# Fitting a nanobody to a phage protein

The surface this nanobody covers on its target, a phage protein, runs from lysine-rich helices to a loop bearing two neighbouring phenylalanines, with an arginine close by. The structures and binding changes described here all come from computer modelling, not measurement.

Target: MELKDFTEKEQEQINQGLSTAEISDKEAAKKILALVPEEWIKRIPFFVRGHATTKTVERVAKQYPELYAVAKQQGELPDKEREELRVIMTSIFEEKMNKHKIK

Starting nanobody: EVQLLESGGGEVQPGGSLRLSCAASGFTFSDSDMSWYRQAPGKQREWVSTIDTLGLIDYAESVKGRFTISRDNAKNTLYLQMSSLRAEDTAVYYCAKGSPTGYATPEAYVAYWGQGTLVTVKP

In silico complex, binder last:
């Protein structure tokens, strides 16, 4: 595998001695969903929970692509981005529970 | 091809314990919600417990505090530890693989069923 087989961003990271590895979208979603209290997620019926949580993370990825890119990095979320994502996720879950009258 | 093979059923006295296992193959186990269902003689199949891909767990009220669901993604195996068994727990227990798409009902949620393992709680 040669350097040219990597994207331009990855080539810059390799030239700087940085890791080019990203975690999967599924692993990034787990990282982001961990920011919401489990009790809030459990209020979603189990048979629709996967769909609902997937849609929520897709919304975050679309609306906040730079924050999502940080979540795709290996390791723990840095404190600032963790708090920003936590606020965003809390707001989305509160909106969904109010709209669907989930208790 | 998706296969779900339950084991661990048998006869037990009231208050006893059993551990059910479900060996899964033919799909990426860690990407699927996994459930246990049961069907008592003459009754409709009922949901018992689900463990999702996030590791979150839900139980039917009738089994809360007595049954524990778990999964081992490295071994592609789903478990149900049953304790404090009662006569009303007598049923064929089914392993079930969830669908990746959202559904409005628990029945539409299940994509594949196992063949079942019989649990009998004798007086």
């Amino acid at each position: 595998m040669e350097l040219k087989d990597f994207t331009e961003k990855e080539q810059e990271q390799i030239n700087q001695g940085l890791s080019t590895a990203e975690i999967s979208d599924k692993e990034a979603a787990k990282k982001i969903l961990a920011l919401v209290p489990e009790e809030w997620i459990k209020r979603i019926p189990f048979f629709v929970r996967g769909h609902a949580t997937t849609k929520t993370v897709e919304r975050v990825a679309k609306q906040y692509p730079e924050l999502y890119a940080v979540a795709k990095q290996q390791g723990e979320l840095p404190d600032k981005e963790r708090e920003e994502l936590r606020v965003i996720m809390t707001s989305i879950f509160e909106e969904k529970m109010n709209k669907h009258k989930i208790k | 091809e998706v296969q779900l093979l339950e084991s661990g059923g048998g006869e037990v006295q009231p208050g006893g314990s059993l551990r059910l296992s479900c060996a899964a193959s033919g799909f990426t186990f860690s990407d699927s919600d996994m459930s246990w269902y049961r069907q008592a003689p003459g009754k409709q199949r009922e949901w018992v417990s689900t463990i999702d891909t996030l590791g979150l767990i839900d139980y039917a009220e009738s089994v809360k505090g007595r049954f524990t669901i778990s999964r081992d993604n490295a071994k592609n195996t789903l478990y149900l530890q049953m304790s404090s068994l009662r006569a009303e727990d007598t049923a064929v227990y089914y392993c079930a693989k969830g669908s990746p798409t959202g559904y409005a009902t628990p029945e539409a949620y299940v994509a594949y069923w196992g063949q079942g393992t019989l649990v009998t709680v004798k007086p």

Numbering is sequential along each chain, without an antibody scheme. At the start, binder Trp47, Thr50, Pro106 and Tyr109 gather around target Phe46, while binder Asp52 and Asp58 form salt bridges with target Arg49. All substitutions are in the binder's recognition loops, CDR1 to CDR3.

## Mutant 1

Q: Threonine 53 (CDR2) grazes target Lys30, and proline 106 (CDR3) rests on target Phe46 and Phe47. Is changing threonine 53 to glutamate and proline 106 to asparagine expected to increase affinity?

A: No; a large decrease is expected, and no reliable binding pose emerges. Polar asparagine probably suits the aromatic pair poorly, though either substitution could be responsible.

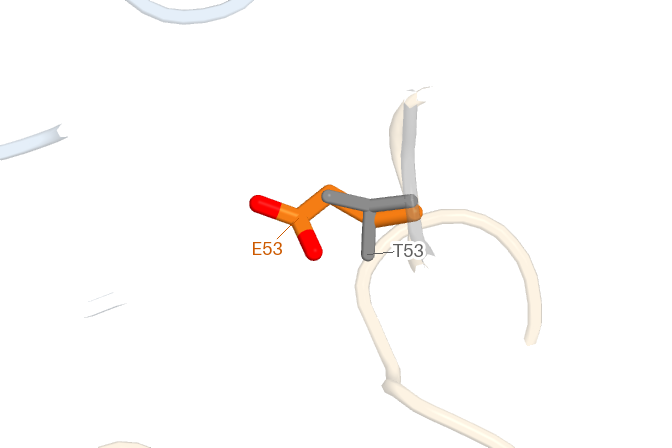
Threonine 53 to glutamate, overlaid on the parent's pose; close-ups show old side chains in gray, new ones in orange and any target residues in blue. Only one of the repeated predictions is pictured each time, with dashes for its possible hydrogen bonds; only those that persist from model to model count as bonds in the text.

## Mutant 2

Q: The backbone of isoleucine 57 (CDR2) hydrogen-bonds to target Lys42, and threonine 105 (CDR3) brushes target Phe47. With isoleucine 57 to lysine and threonine 105 to serine, does the binder become less sticky?

A: Yes, it is predicted to be less sticky. Its placement is too uncertain for contacts to explain why.

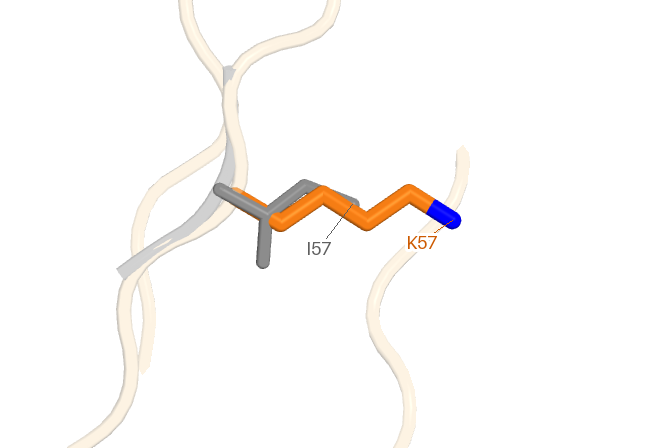
Isoleucine 57 to lysine, overlaid on the parent's pose.

## Mutant 3

Q: In CDR3, threonine 101 has no lasting contact and alanine 104 grazes target Phe47. Does changing threonine 101 to glutamate and alanine 104 to proline favour or disfavour binding?

A: It favours predicted binding, and this becomes the parent sequence. Glu101 just reaches target Gly50, and Pro104 target Val48. Binder Asp58 gains packing against target Phe46 as Pro106 loses it, and binder Leu54 leaves target Leu33. Such light new contacts explain little; proline may help by stiffening the loop.

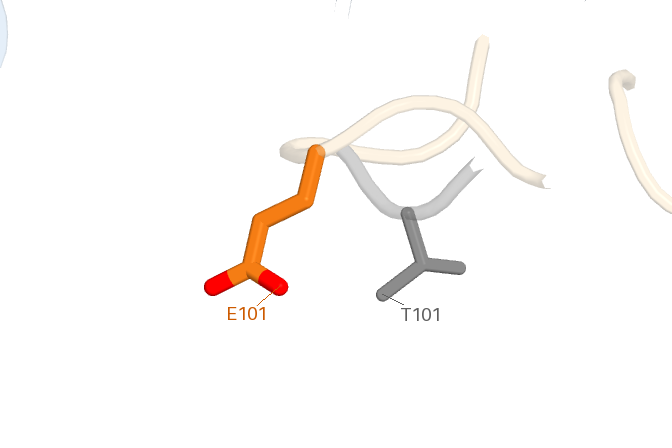
Threonine 101 to glutamate, with the earlier binder overlaid on the mutant's pose.

## Mutant 4

Q: Serine 30 (CDR1) skims target Lys30, while leucine 56 (CDR2) nestles against target Glu38, Ile41 and Lys42. Briefly, what do serine 30 to phenylalanine and leucine 56 to phenylalanine do to binding?

A: They impair it in the model, leaving the pose unresolved. An aromatic ring may fit the helix less well than leucine does.

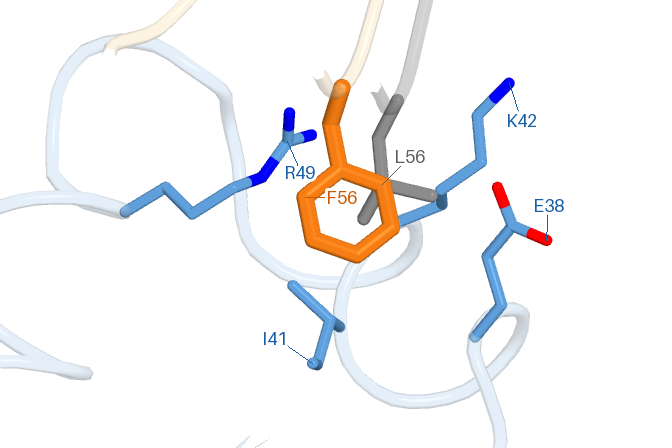
Leucine 56 to phenylalanine beside target Glu38, Ile41, Lys42 and Arg49.

## Mutant 5

Q: Leucine 56 lies against that same helix, and proline 106 now rests on target Phe47. Is pairing leucine 56 to phenylalanine with proline 106 to isoleucine expected to increase affinity?

A: No; a large decrease is expected, with no dependable pose. The drop exceeds mutant 4's, hinting that a hydrophobic side chain cannot simply stand in for proline's ring.

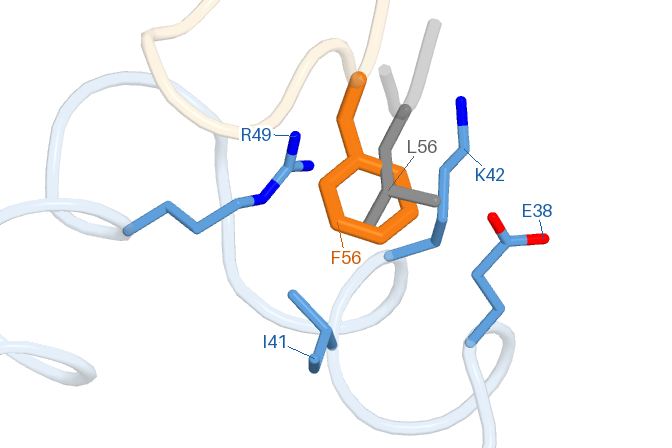
Leucine 56 to phenylalanine, with target Glu38, Ile41, Lys42 and Arg49.

## Mutant 6

Q: In CDR1, aspartate 31 sits near the like-charged target Glu27, and aspartate 33 grazes target Phe46. In CDR3, glycine 102 brushes target Phe47 and His51, and proline 104 target Val48. With aspartate 31 to serine, aspartate 33 to threonine, glycine 102 to tyrosine and proline 104 to glutamate, does the binder become less sticky?

A: Yes, far less sticky by prediction, and it finds no clear position. Added bulk or lost stiffness in CDR3 could contribute, but four simultaneous substitutions obscure the cause.

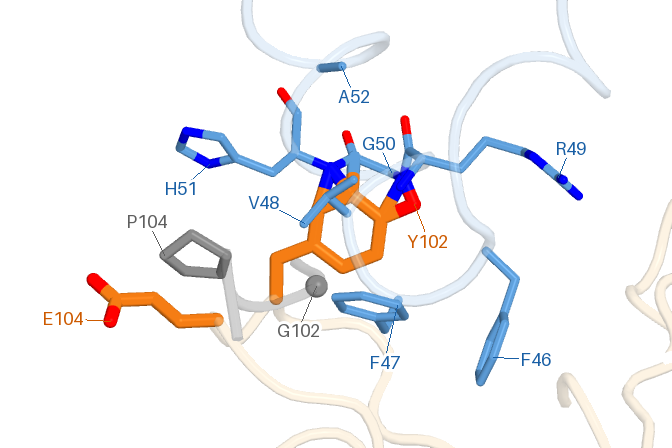
Glycine 102 to tyrosine and proline 104 to glutamate beside target Phe46 through Ala52.

## Mutant 7

Q: In CDR2, threonine 50 presses on target Phe46 and aspartate 52 pairs with target Arg49. Does changing threonine 50 to serine and aspartate 52 to glutamine favour or disfavour binding?

A: It strongly disfavours computed binding, and the pose is uncertain. Serine lacks threonine's methyl group and neutral glutamine cannot form a salt bridge, so both losses may matter.

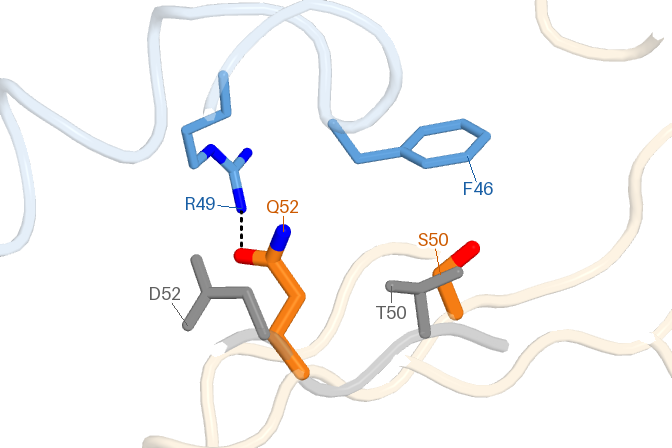
Threonine 50 to serine and aspartate 52 to glutamine near target Phe46 and Arg49.

## Mutant 8

Q: Proline 100 (CDR3) makes no consistent contact, and threonine 105 skims target Phe47 and Val48. Briefly, how do proline 100 to aspartate and threonine 105 to serine affect binding?

A: They are predicted to impair it. Neither new residue holds a contact. Binder Leu54 regains target Leu33 while binder Leu56 loses target Lys42, a trade that does not clearly explain the decline.

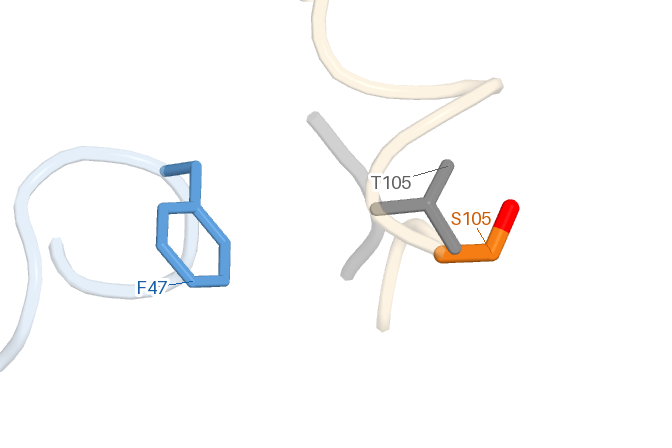
Threonine 105 to serine near target Phe47.

## Mutant 9

Q: In CDR3, glycine 102 lightly touches target Phe47 and His51, and tyrosine 103 target Phe47 and Val48. Is changing glycine 102 to proline and tyrosine 103 to glutamine expected to increase affinity?

A: Yes, an increase is expected, and both enter the parent sequence. Pro102 settles against target Val48 and His51, Gln103 forms a backbone-to-backbone hydrogen bond with target Phe47, and Pro106 recovers target Phe46. Together, the substitutions probably shape CDR3 to follow the target loop more closely.

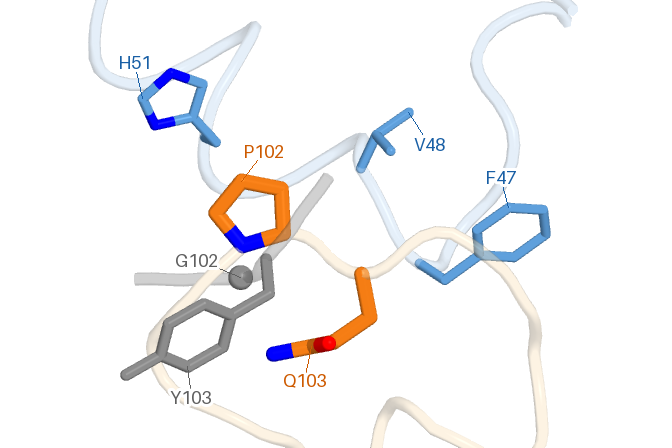
Glycine 102 to proline and tyrosine 103 to glutamine beside target Phe47, Val48 and His51, with the earlier binder overlaid.

## Mutant 10

Q: Leucine 56 contacts target Glu38, Ile41 and Lys42, and proline 106 both target phenylalanines. With leucine 56 to tyrosine and proline 106 to leucine, does the binder become less sticky?

A: Yes, much less sticky in the model, without a trustworthy pose. As in mutant 5, larger side chains may crowd two closely fitted sites.

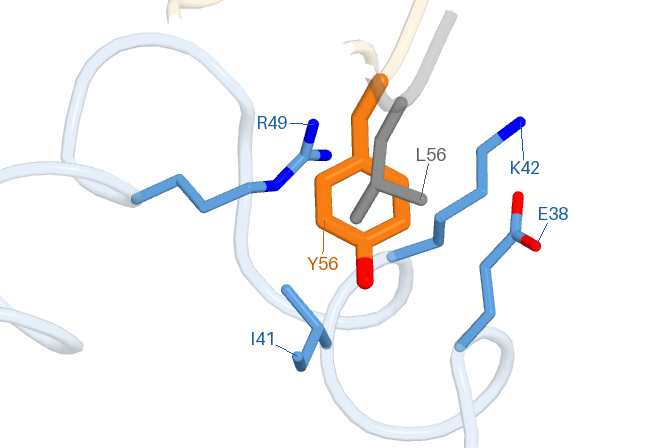
Leucine 56 to tyrosine beside target Glu38, Ile41, Lys42 and Arg49.

## Mutant 11

Q: Aspartate 31 now leans on target Lys26 and forms a salt bridge with it, while isoleucine 57 hydrogen-bonds to target Lys42. Does changing aspartate 31 to tyrosine and isoleucine 57 to methionine favour or disfavour binding?

A: It does neither: predicted binding is about level, and the parent sequence stays. Tyr31 loses the salt bridge but still lies against target Lys26, suggesting the charge is dispensable. Met57 keeps the hydrogen bond, which uses its backbone.

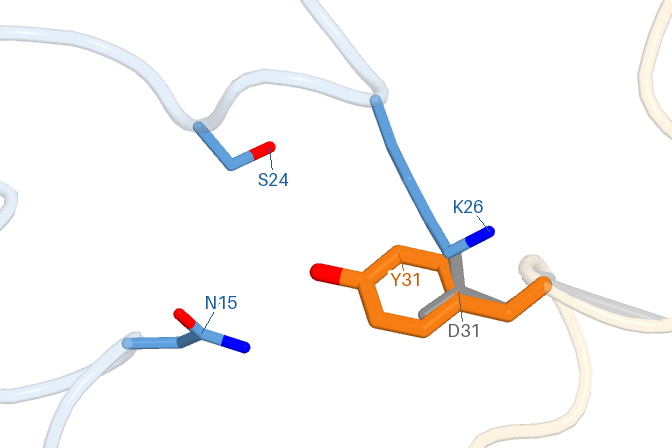
Aspartate 31 to tyrosine near target Asn15, Ser24 and Lys26, with the earlier binder overlaid.

## Mutant 12

Q: Leucine 56 sits on target Glu38, Ile41 and Lys42, and threonine 105 grazes target Phe47. Briefly, what do leucine 56 to phenylalanine and threonine 105 to tryptophan do to binding?

A: They severely impair modelled binding, and no clear pose remains. Every mutant with an aromatic residue at 56 has fared worse, which implicates that site, although it is never changed alone.

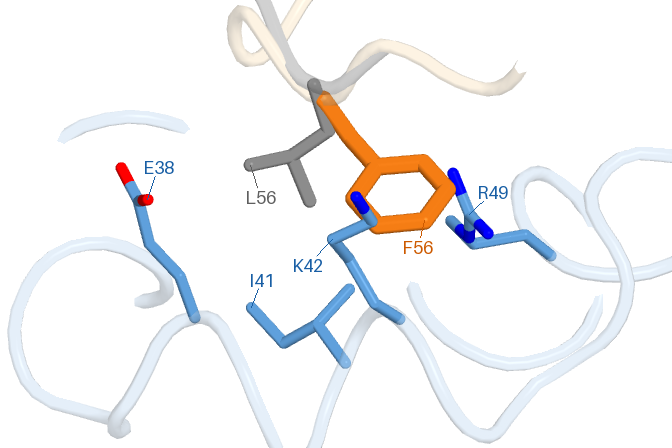
Leucine 56 to phenylalanine, overlaid on the parent's pose beside target Glu38, Ile41, Lys42 and Arg49.

## Mutant 13

Q: Threonine 53 skims target Lys30, glutamate 101 has no stable partner, and proline 104 and threonine 105 brush target Phe47. Are threonine 53 to lysine, glutamate 101 to threonine, proline 104 to glycine and threonine 105 to serine expected to increase affinity?

A: No; a large decrease is expected, and the binder cannot be placed reliably. Both of mutant 3's substitutions are gone, and glycine may loosen CDR3. Position 53 might also lack room for a long side chain of either charge.

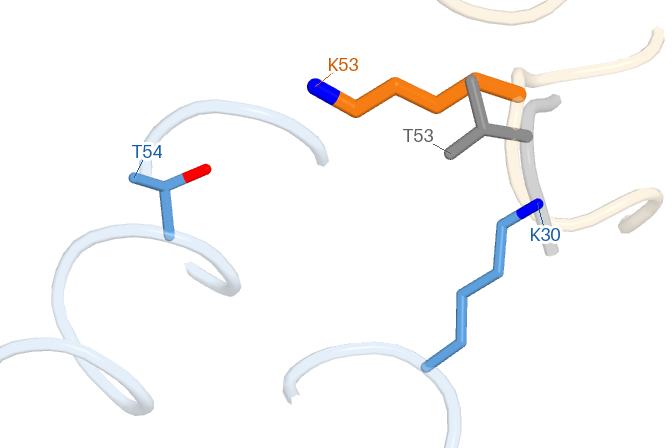
Threonine 53 to lysine near target Lys30 and Thr54.

## Mutant 14

Q: Serine 30, proline 100 and glutamate 107 (CDR3) lack persistent contacts, while isoleucine 57 bonds to target Lys42. With serine 30 to aspartate, isoleucine 57 to lysine, proline 100 to aspartate and glutamate 107 to leucine, does the binder become less sticky?

A: No, it is predicted to become stickier, and all four join the parent sequence. Asp30 just reaches target Lys30, Lys57 keeps the backbone bond, and Asp100 and Leu107 stay unengaged. Charge attraction at Asp30 may help, but no substitution can be singled out. Lys57 and Asp100 each appeared earlier in a weaker mutant, so context seems to matter.

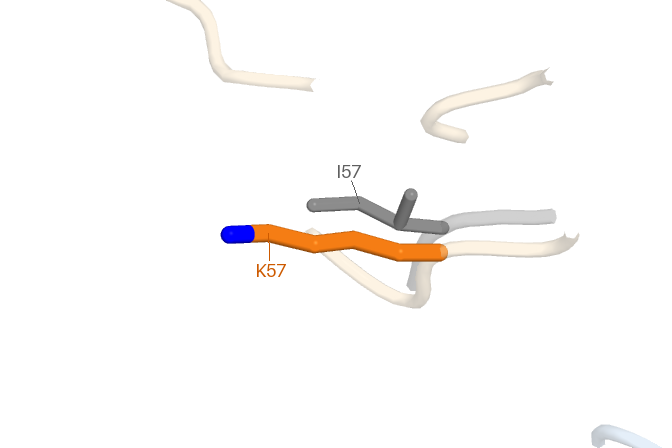
Isoleucine 57 to lysine in close-up.

## Mutant 15

Q: In CDR2, threonine 50 meets target Phe46, and leucine 54 lies against target Lys30, Leu33 and Ile41. Does changing threonine 50 to alanine and leucine 54 to tryptophan favour or disfavour binding?

A: It strongly disfavours predicted binding. Ala50 still meets target Phe46, and Trp54 keeps target Lys30 and Leu33 but loses Ile41. Tryptophan may sit awkwardly, and alanine, like serine earlier, offers less surface than threonine.

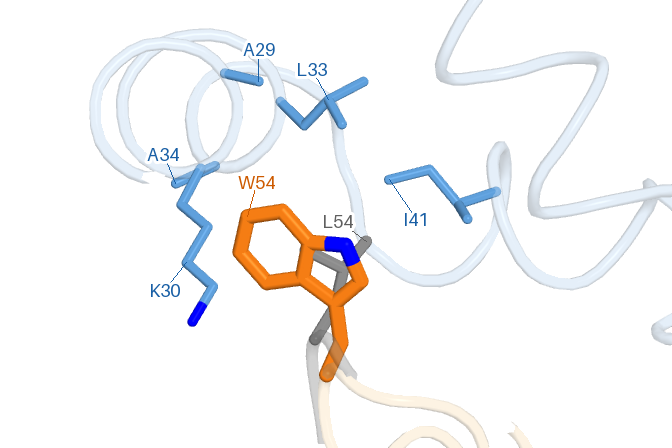
Leucine 54 to tryptophan among target Ala29, Lys30, Leu33, Ala34 and Ile41.

## Mutant 16

Q: Serine 32 (CDR1) has no regular contact, and threonine 105 grazes target Phe47. Briefly, how do serine 32 to tyrosine and threonine 105 to serine affect binding?

A: Essentially no effect is predicted, so neither is kept. Tyr32 finds no steady partner and Ser105 still brushes target Phe47, consistent with both lying at the interface's edge.

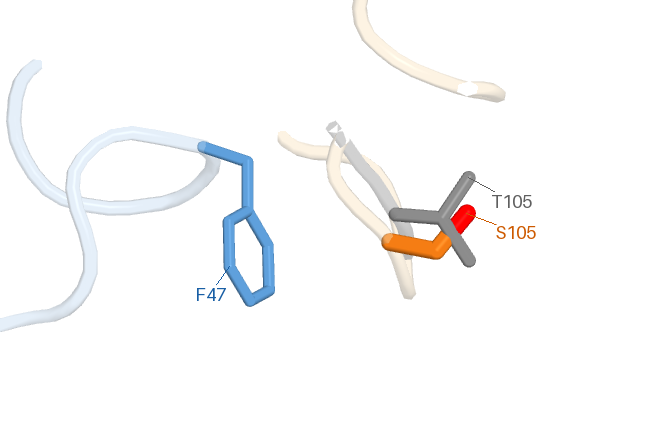
Threonine 105 to serine beside target Phe47.

## The resulting design

The best design is mutant 14, which also carries the substitutions of mutants 3 and 9. It is predicted to bind far better than the start, with moderate confidence in the modelled interface.

Final nanobody: EVQLLESGGGEVQPGGSLRLSCAASGFTFDDSDMSWYRQAPGKQREWVSTIDTLGLKDYAESVKGRFTISRDNAKNTLYLQMSSLRAEDTAVYYCAKGSDEPQPTPLAYVAYWGQGTLVTVKP

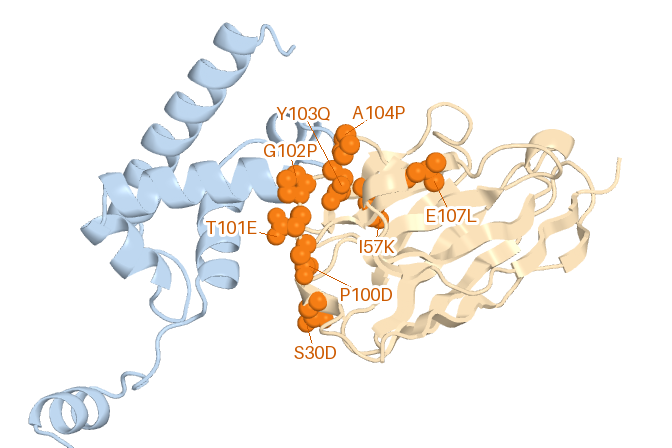
The final complex, with the target pale blue, the binder pale orange and side chains that differ from the start as orange spheres.

## What this target wants

The predictions favour surrounding target Phe46 and Phe47 with rings and compact side chains: binder Trp47, Thr50, Pro106 and Tyr109. They also favour aspartates at binder 52 and 58 facing target Arg49, and leucines at binder 54 and 56 against the helices. In CDR3, Glu101 with Pro104, and Pro102 with Gln103, improve computed binding, plausibly by setting the loop's shape.

Binder position 57 bonds through its backbone and can accept different side chains, while 31 appears not to need its charge. Since substitutions always come in groups, the cautions are inferences: the predictions favour avoiding aromatics at binder 54 and 56, keeping Pro106, and neither shrinking Thr50 nor neutralising Asp52.